# Redesigning an antibody Fv against a cytosolic protein from Bacilli

The target was a cytosolic protein from Bacilli, or possibly one domain of it. Its site was largely helical and rich in glutamate, with methionines and a few basic residues alongside.

Target sequence: MKTFYDVQQLLKRFGMIVYTGNRLGDLELMEEELQEIYEMKMLEQDNYLVAKMILRNEISRERDKHESNN

Starting Fv: VH: QVQLQESGPGLVKPSETLSLTCTVSGGSISGAKLTWIRQPPGKGLEWIGYIVDGGSPNYNPSLKSRVTISVDTSKSQFSLKLSSVTAADTAVYYCATRQYDRGRGYVRTGVWGHGTTVTVSS VL: DIQMTQSPSSVSASVGDRVTITCRASQGIYSFLAWYQQKPGKAPKLLIYAARRLQSGVPSRFSGSGSGTDFTLTISSLQPEDFATYYCQQKYNGTATFGQGTKVEIK

The two are predicted to dock like this:
């Protein structure tokens, strides 16, 4: 687990359907699915923590684009 | 199609243990998130806790000392026990499930039971 | 423990009105927020998940917005079947606290 692509592939295995109308909203949905998979014992803690960090970095980057885009 | 039915005594005496069973039909409960929720008369919803089969339960901290949730996968059932009940535990009790269909492309599903009324009274 | 506060506690409205319900979390919960509709004698029905995602089969007059601590459910044009009680629920970090509910009544 190293990249955002790895997180996408993980969630794709769990049937995540990407809704492409709002990237920030899609990233936030990915966070909810990741937490659910972890709570349901389908993902080990170490992988969960790394994937969670990757997603939060992507969300932060996406929010910075919206705030600095003039 | 997954269906849930709550069952158990509708009347429980104060200080005794409330015991309910949720029977799941039309699907397996293995790997499902199995949840209990309650609603006192005229009041809002209160989450009680959940369990995933083979895992430790997660309980509402305000109820944790009195709550036990358990699973019997061979009967497709899960249960709630709430000890030392008082009139404040009078409510409609709901069970609910959520799980991923492990077929092609996982599909998350969530189903609620119809609810069962439990009255705590002398 | 995450507290969820809904506002208002009730609203009287007419068919065709726009209704807005707010929900505030006592701490940041990102977008781990769901909205439910409950009619008397029935189990709650999921309307919105992940703060803004419409559940399948839910009419498009329902919409959700917000992230962090402040969330809104909007009914753009109230219909007779929408008179019910609405609950928000946080789903952050393995707990699932509900708000106290907002009753939408016939004016």
């Amino acid at each position: 687990m190293k990249t955002f692509y790895d997180v996408q592939q993980l969630l794709k295995r769990f049937g995540m359907i990407v809704y492409t109308g709002n990237r920030l909203g899609d990233l936030e949905l990915m966070e909810e699915e990741l937490q659910e998979i972890y709570e349901m014992k389908m993902l080990e803690q170490d992988n969960y923590l790394v994937a969670k960090m990757i997603l939060r970095n992507e969300i932060s980057r996406e929010r910075d684009k919206h705030e600095s885009n003039n | 199609q997954v269906q849930l039915q709550e069952s158990g005594p509708g009347l429980v005496k104060p200080s005794e243990t409330l015991s309910l069973t949720c029977t799941v039909s039309g699907g397996s409960i293995s790997g499902a998130k199995l949840t209990w929720i309650r609603q006192p008369p005229g009041k809002g919803l209160e989450w009680i806790g959940y369990i995933v089969d083979g895992g430790s339960p997660n309980y509402n901290p305000s109820l944790k000392s009195r709550v036990t949730i358990s699973v019997d996968t061979s009967k497709s059932q899960f249960s709630l026990k709430l000890s030392s009940v008082t009139a404040a535990d009078t409510a409609v009790y709901y069970c609910a499930t959520r799980q991923y269909d492990r077929g092609r492309g996982y599909v998350r599903t969530g189903v609620w039971g119809h609810g069962t009324t439990v009255t705590v009274s002398s | 423990d995450i507290q969820m506060t809904q506002s208002p506690s009730s609203v009287s409205a007419s068919v065709g009105d726009r209704v807005t319900i707010t929900c505030r979390a006592s701490q940041g919960i990102y977008s781990f927020l769901a909205w439910y509709q409950q009619k008397p004698g029935k189990a709650p029905k999921l309307l919105i998940y992940a703060a803004r995602r419409l559940q399948s089969g839910v009419p498009s007059r329902f919409s959700g917005s917000g992230s962090g601590t402040d969330f809104t459910l909007t009914i753009s044009s109230l219909q007779p079947e929408d008179f019910a009680t609405y609950y928000c629920q946080q789903k952050y970090n393995g707990t699932a606290t509900f708000g106290q509910g907002t009753k939408v009544e016939i004016k």

All structures and changes in binding described here came from computation, not measurement. Numbering runs sequentially along each chain. Antibody residues are labelled heavy or light, and unlabelled residues belong to the target. Each candidate was made from and compared with the reference, the best design up to that point.

## Heavy Lys33→Glu

Heavy Lys33, in CDR-H1, formed salt bridges with Glu36 and Glu39. With glutamate there, predicted affinity decreased, and the starting design remained the reference. No reliable complex emerged, probably because the reversed charge turned attraction into repulsion.

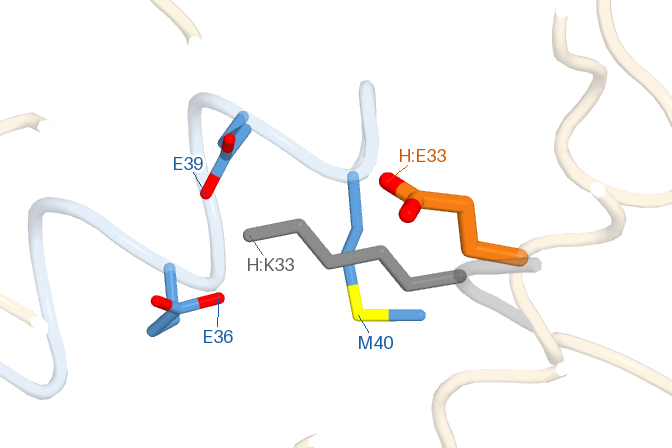
Heavy Lys33→Glu beside Glu36, Glu39 and Met40, with the old side chain gray, the new one orange and target residues blue. Here and below, any dashes link polar atoms that lie close in one sampled model; the text counts only contacts that most of the models share.

## Heavy Tyr50→Ala/Gly55→Leu/Tyr100→Asp/light Tyr49→Leu

Heavy Tyr100 hydrogen-bonded to Glu33 and lay against Glu36, Met40 and Met42, while light Tyr49 rested on Leu29. Heavy Tyr50 and heavy Gly55 only grazed Glu39 and Lys41, respectively.

Owing to these changes, the modelled complex weakened, and its placement became uncertain. Trading an aromatic ring for an acid among glutamates was a plausible cause, but no change was tested alone.

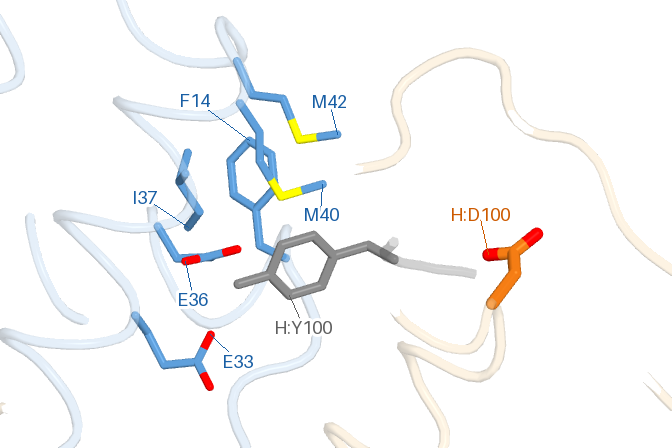
Heavy Tyr100→Asp near Glu33, Glu36, Met40 and Met42, with the variant laid onto the earlier pose.

## Light Ala50→Glu

Light Ala50, in CDR-L2, made a backbone hydrogen bond to Glu32. Applied to the reference, glutamate was predicted to disfavor binding. The Fv had no well-defined position, perhaps because the new carboxylate would sit close to Glu32 and its acidic neighbours.

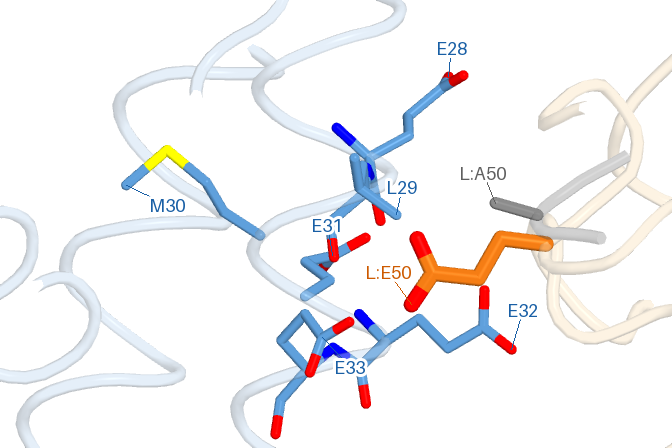
Light Ala50→Glu near Glu28, Leu29 and Glu32, with the variant laid onto the earlier pose.

## Heavy Arg98→Phe

Heavy Arg98, in CDR-H3, formed a salt bridge with Glu36. For this binder, phenylalanine was computed to be roughly binding-neutral and was not kept. The ring only brushed Met40, but light Lys91 now paired with Glu36, which may have offset the loss.

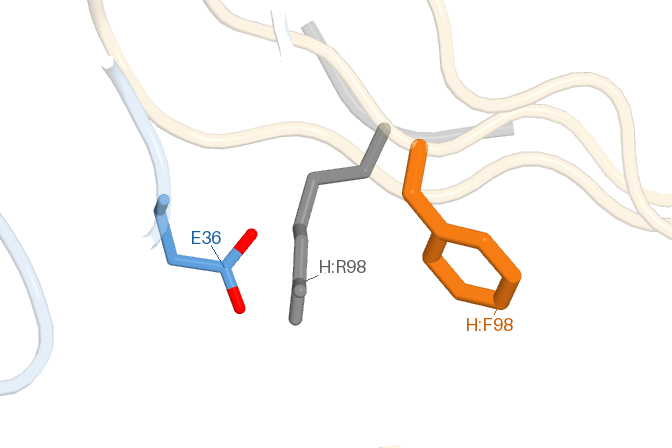
Heavy Arg98→Phe beside Glu36.

## Heavy Arg98→Tyr/light Tyr30→Ile/Ala50→Gly/Asn93→Val

Heavy Arg98 paired with Glu36, light Tyr30 lay against Arg56 and hydrogen-bonded to it, and the light Ala50 backbone bonded to Glu32. Light Asn93 skimmed Gln35, Glu39 and Lys52.

Predicted binding with these changes held, leaving the reference in place. Heavy Tyr98 settled on Met40 and light Ile30 on Glu28, while the other new residues made little contact. Glu28 lost its salt bridge to light Arg52 but gained a hydrogen bond from light Ser67. Gains and losses may have cancelled.

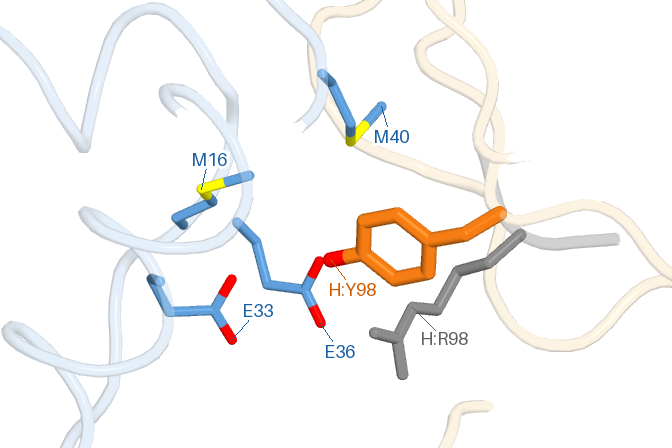
Heavy Arg98→Tyr near Met16, Glu33, Glu36 and Met40.

## Heavy Ala32→Ser

Heavy Ala32, in CDR-H1, had only marginal contact with Met40. With serine in its place, expected affinity fell, and no dependable binding mode was found. So faint a contact did not explain the loss.

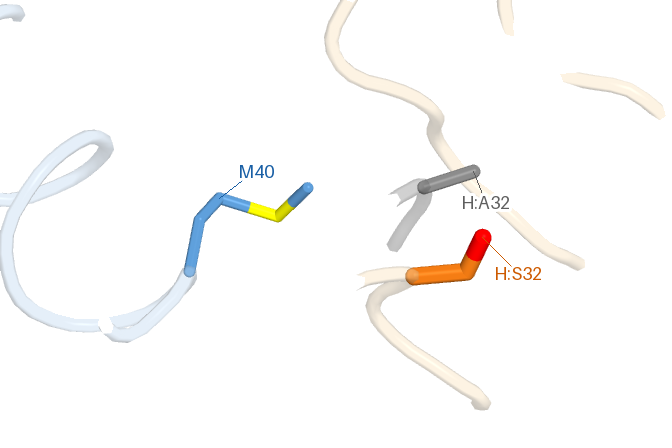
Heavy Ala32→Ser beside Met40.

## Heavy Gly31→Leu

Heavy Gly31 lay just within reach of Met40 and Met42. After the change to leucine, the modelled complex stayed about as strong, and glycine was retained. Leucine nestled against Met42, a suitable nonpolar partner, but apparently added little.

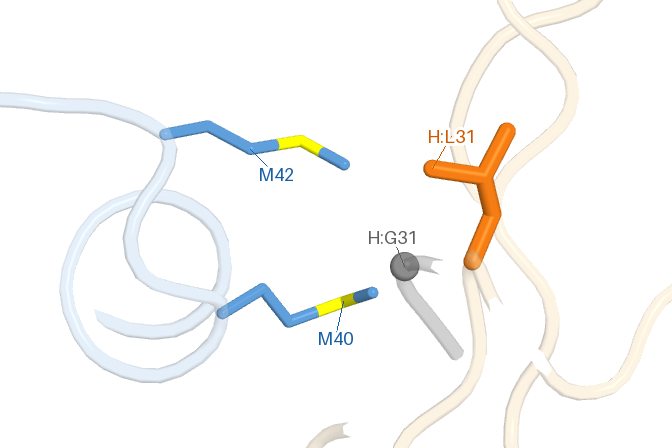
Heavy Gly31→Leu near Met40 and Met42.

## Heavy Gln99→Tyr/Asp101→Arg/Thr109→Gln/light Lys91→Ser

In CDR-H3, heavy Gln99 grazed Met40, while heavy Asp101 and heavy Thr109 had no persistent target contact. Light Lys91 made a salt bridge with Glu32 and a backbone hydrogen bond to Gln35.

Applied together, the changes favored predicted binding, and this candidate became the reference. Light Ser91 kept only the backbone bond, the new heavy residues made little or no contact, and heavy Arg108 came to rest on Glu36. Removing acidic heavy Asp101 may have suited the acidic site, or the loop may have been better supported, but no single change could be credited.

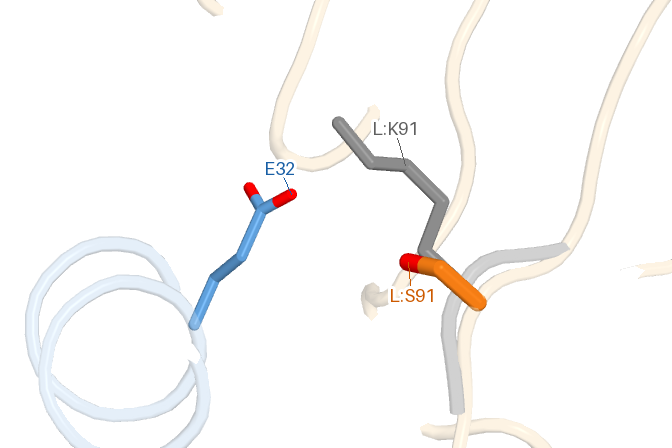
Light Lys91→Ser beside Glu32.

## Light Arg52→Ser

Light Arg52, in CDR-L2, formed a salt bridge with Glu28. For this binder, serine greatly hindered predicted binding, and the complex could not be placed with confidence. A short, neutral side chain presumably could not satisfy Glu28. The same bridge had lapsed without cost in an earlier candidate, however, where the arginine remained and light Ser67 bonded to Glu28.

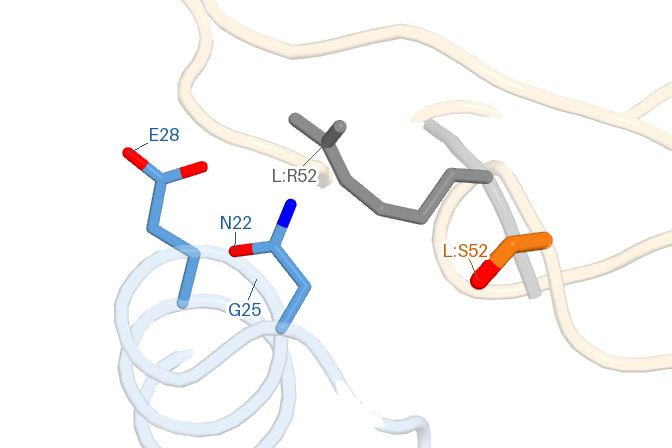
Light Arg52→Ser near Asn22, Gly25 and Glu28.

## Light Tyr30→Trp

Light Tyr30, in CDR-L1, lay against Arg56. Computed binding with tryptophan held, so tyrosine stayed. The larger ring reached Ile59 as well, but heavy-chain contacts with Met40 and Ile37 were lost. Extra aromatic surface seemed to offer no net benefit.

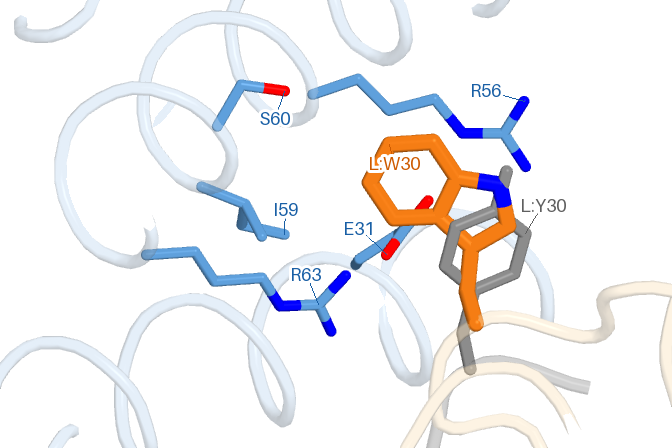
Light Tyr30→Trp near Glu31, Arg56 and Ile59.

## Heavy Val52→Ile

Heavy Val52, in CDR-H2, sat against Met40 and Lys41. With isoleucine, predicted affinity dropped sharply, and no credible complex was obtained. The fit may have been too snug for even one more methylene group.

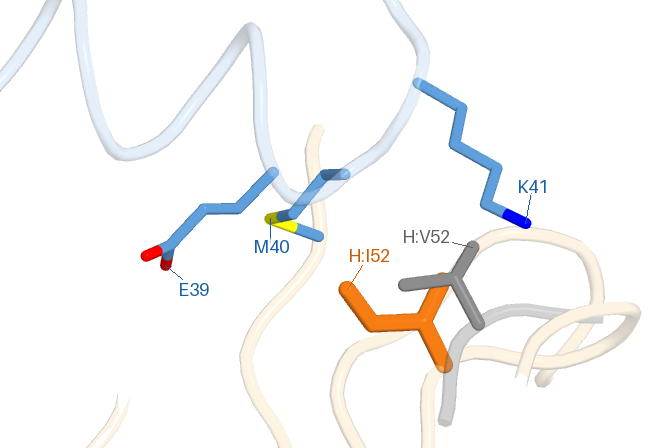
Heavy Val52→Ile near Glu39, Met40 and Lys41.

## Light Ala50→Asn

Light Ala50 touched Leu29 and Glu32 and bonded to the latter through its backbone. Owing to asparagine, the modelled complex strengthened greatly, making this candidate the reference.

Light Asn50 still lay on Leu29, and it hydrogen-bonded to Glu32 and to the backbone of Glu28 and Leu29. These bonds apparently outweighed some lost heavy-chain packing. Unlike the glutamate tried earlier, a neutral amide can donate hydrogen bonds to acidic surroundings without bringing a like charge.

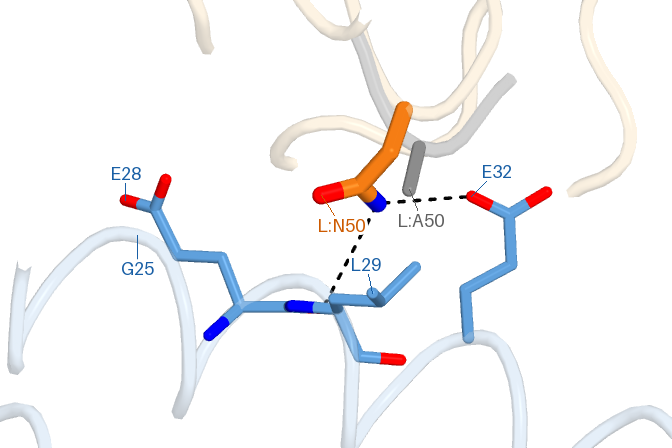
Light Ala50→Asn near Glu28, Leu29 and Glu32.

## Light Tyr30→Arg

Light Tyr30 still rested on Arg56. Applied to the reference, arginine favored computed binding and was carried forward. It kept that contact and formed a salt bridge with Glu31, while light Ser91 gained a hydrogen bond to Glu32. The ion pair, which neither tyrosine nor tryptophan could offer, probably outweighed repulsion from nearby Arg56 and Arg63.

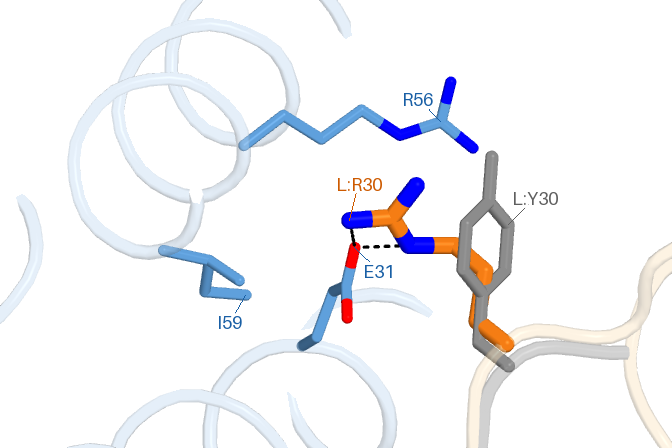
Light Tyr30→Arg near Glu31, Arg56 and Ile59.

## Light Arg30→Glu

Light Arg30 paired with Glu31 while lying near Arg56 and Arg63. For this binder, glutamate was predicted to hinder binding, so arginine stayed. Light Glu30 formed a salt bridge with Arg56 but faced the like charge of Glu31, and light Ser91 lost its bond to Glu32. With both charges nearby, Glu31 appeared the more valuable partner.

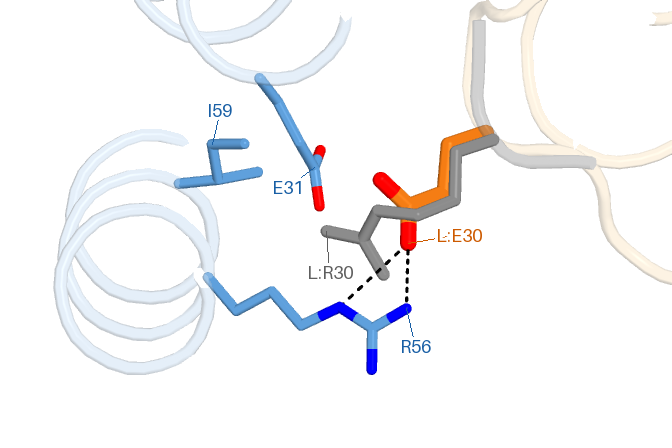
Light Arg30→Glu near Glu31, Arg56 and Ile59.

## Light Ser91→Lys

Light Ser91, in CDR-L3, hydrogen-bonded to Glu32 and, through its backbone, to Gln35. Predicted binding with the original lysine held, and serine was retained. Lysine kept the backbone bond without regaining its salt bridge. This suggested that the earlier joint improvement owed more to the heavy changes, although the surroundings had since altered.

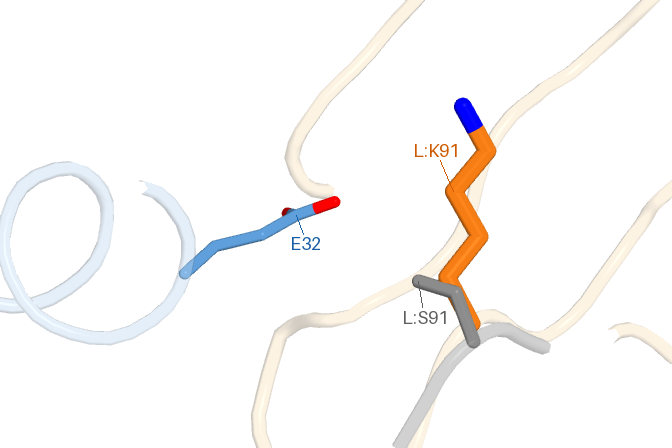
Light Ser91→Lys beside Glu32.

## Light Arg53→Ser

Light Arg53 formed a salt bridge with Asp26, bonded to the Gly25 backbone and lay on Leu29. With serine, expected affinity stayed about level, and the reference stood. Only a faint contact with Leu29 remained, and heavy Tyr106 lost its hydrogen bond to Glu36. The contacts did not explain this tolerance, which set light Arg53 apart from its neighbour, light Arg52.

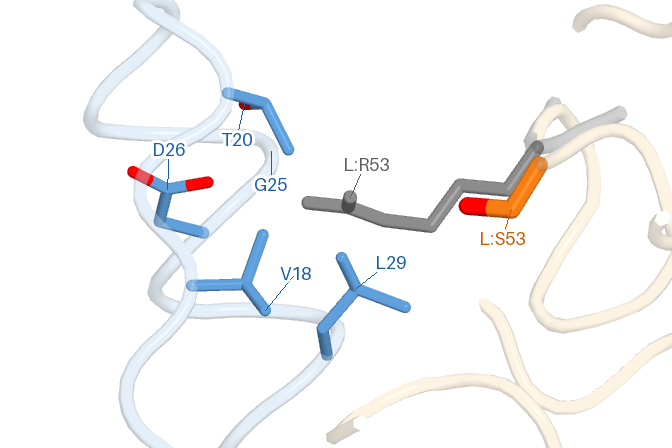
Light Arg53→Ser near Gly25, Asp26 and Leu29.

## Heavy Gly105→Pro

Heavy Gly105, in CDR-H3, skimmed Phe14 and Gly15. After the change to proline, the computed complex remained much as before, and glycine was kept. Proline grazed Gly15, and heavy Arg108 lost its salt bridge with Glu33. The loop apparently tolerated a stiffer backbone here.

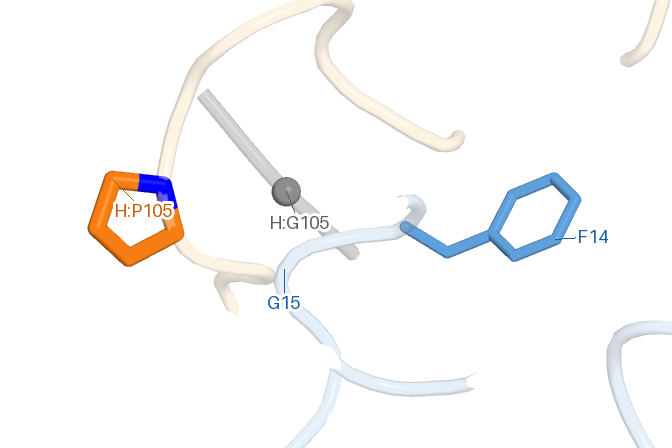
Heavy Gly105→Pro near Phe14 and Gly15.

## Heavy Lys33→Arg/Val52→Ile/light Phe32→Lys/Asn50→Arg

Heavy Lys33 paired with Glu36 and Glu39, and heavy Val52 sat against Met40 and Lys41. Light Phe32 covered Glu31, Glu32 and Gln35, while light Asn50 bonded to Glu28, Leu29 and Glu32.

Applied to the reference, these changes strongly disfavored predicted binding. The Fv shifted, and light Arg50 paired with Glu33 and Glu36. Heavy Arg33 merely brushed Met40, heavy Ile52 moved to Glu39, and light Lys32 lay only on Glu32. Added positive charge apparently could not replace the original fit. Blame could not be apportioned, although heavy Val52→Ile had already been costly alone.

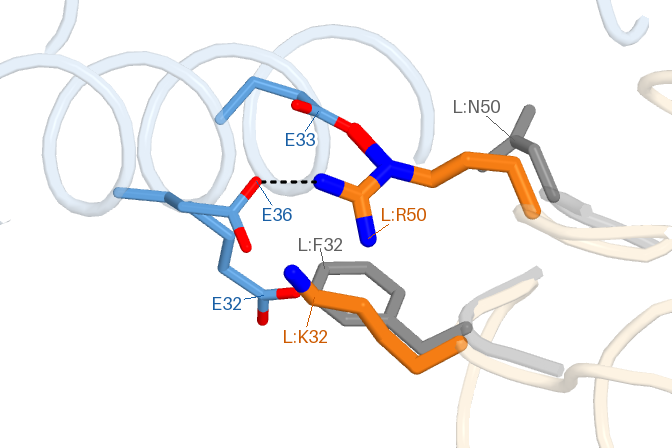
Light Asn50→Arg and light Phe32→Lys near Glu32, Glu33 and Glu36, with the old binder laid onto the new pose.

## The resulting design

The best design carried heavy Gln99→Tyr/Asp101→Arg/Thr109→Gln and light Tyr30→Arg/Ala50→Asn/Lys91→Ser. It was predicted to bind far better than the starting Fv, with a confidently modelled interface.

Final Fv: VH: QVQLQESGPGLVKPSETLSLTCTVSGGSISGAKLTWIRQPPGKGLEWIGYIVDGGSPNYNPSLKSRVTISVDTSKSQFSLKLSSVTAADTAVYYCATRYYRRGRGYVRQGVWGHGTTVTVSS VL: DIQMTQSPSSVSASVGDRVTITCRASQGIRSFLAWYQQKPGKAPKLLIYNARRLQSGVPSRFSGSGSGTDFTLTISSLQPEDFATYYCQQSYNGTATFGQGTKVEIK

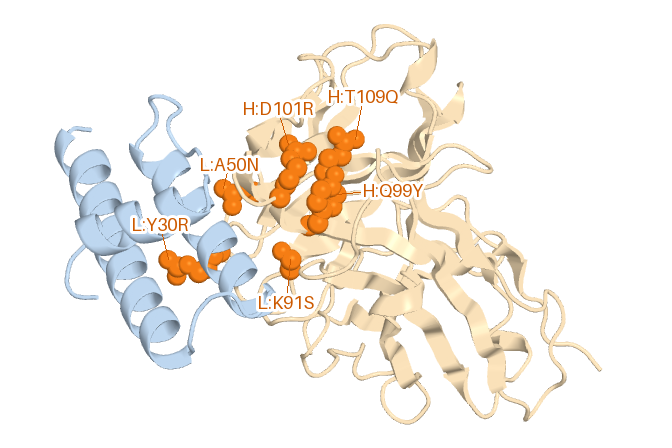
The whole final complex, with the target pale blue, the binder pale orange and side chains that differ from the start as orange spheres.

## What the target wants from a binder

The predictions favored well-placed positive charges along the glutamates from Glu28 to Glu39: light Arg52 at Glu28, light Arg30 at Glu31, and heavy Lys33 at Glu36 and Glu39. At light position 50 they favored asparagine, a small, neutral hydrogen-bond donor that reached Glu32 and the helix backbone.

Nonpolar contact came from compact heavy Val52 against Met40, and from the rings of heavy Tyr100 at Phe14 and Met42, heavy Tyr106 at Met16, light Tyr49 at Leu29 and light Phe32 over Glu31, Glu32 and Gln35. None of those rings was changed alone. Heavy positions 31, 98 and 105 and light positions 53 and 91 tolerated the substitutions tried, so a salt bridge did not always mark an essential residue.

The predictions argued against acids at heavy 33, light 30 and light 50, against serine at heavy 32 or light 52, and against enlarging heavy Val52. Positive charge was favored where it met a carboxylate without disturbing the surrounding fit.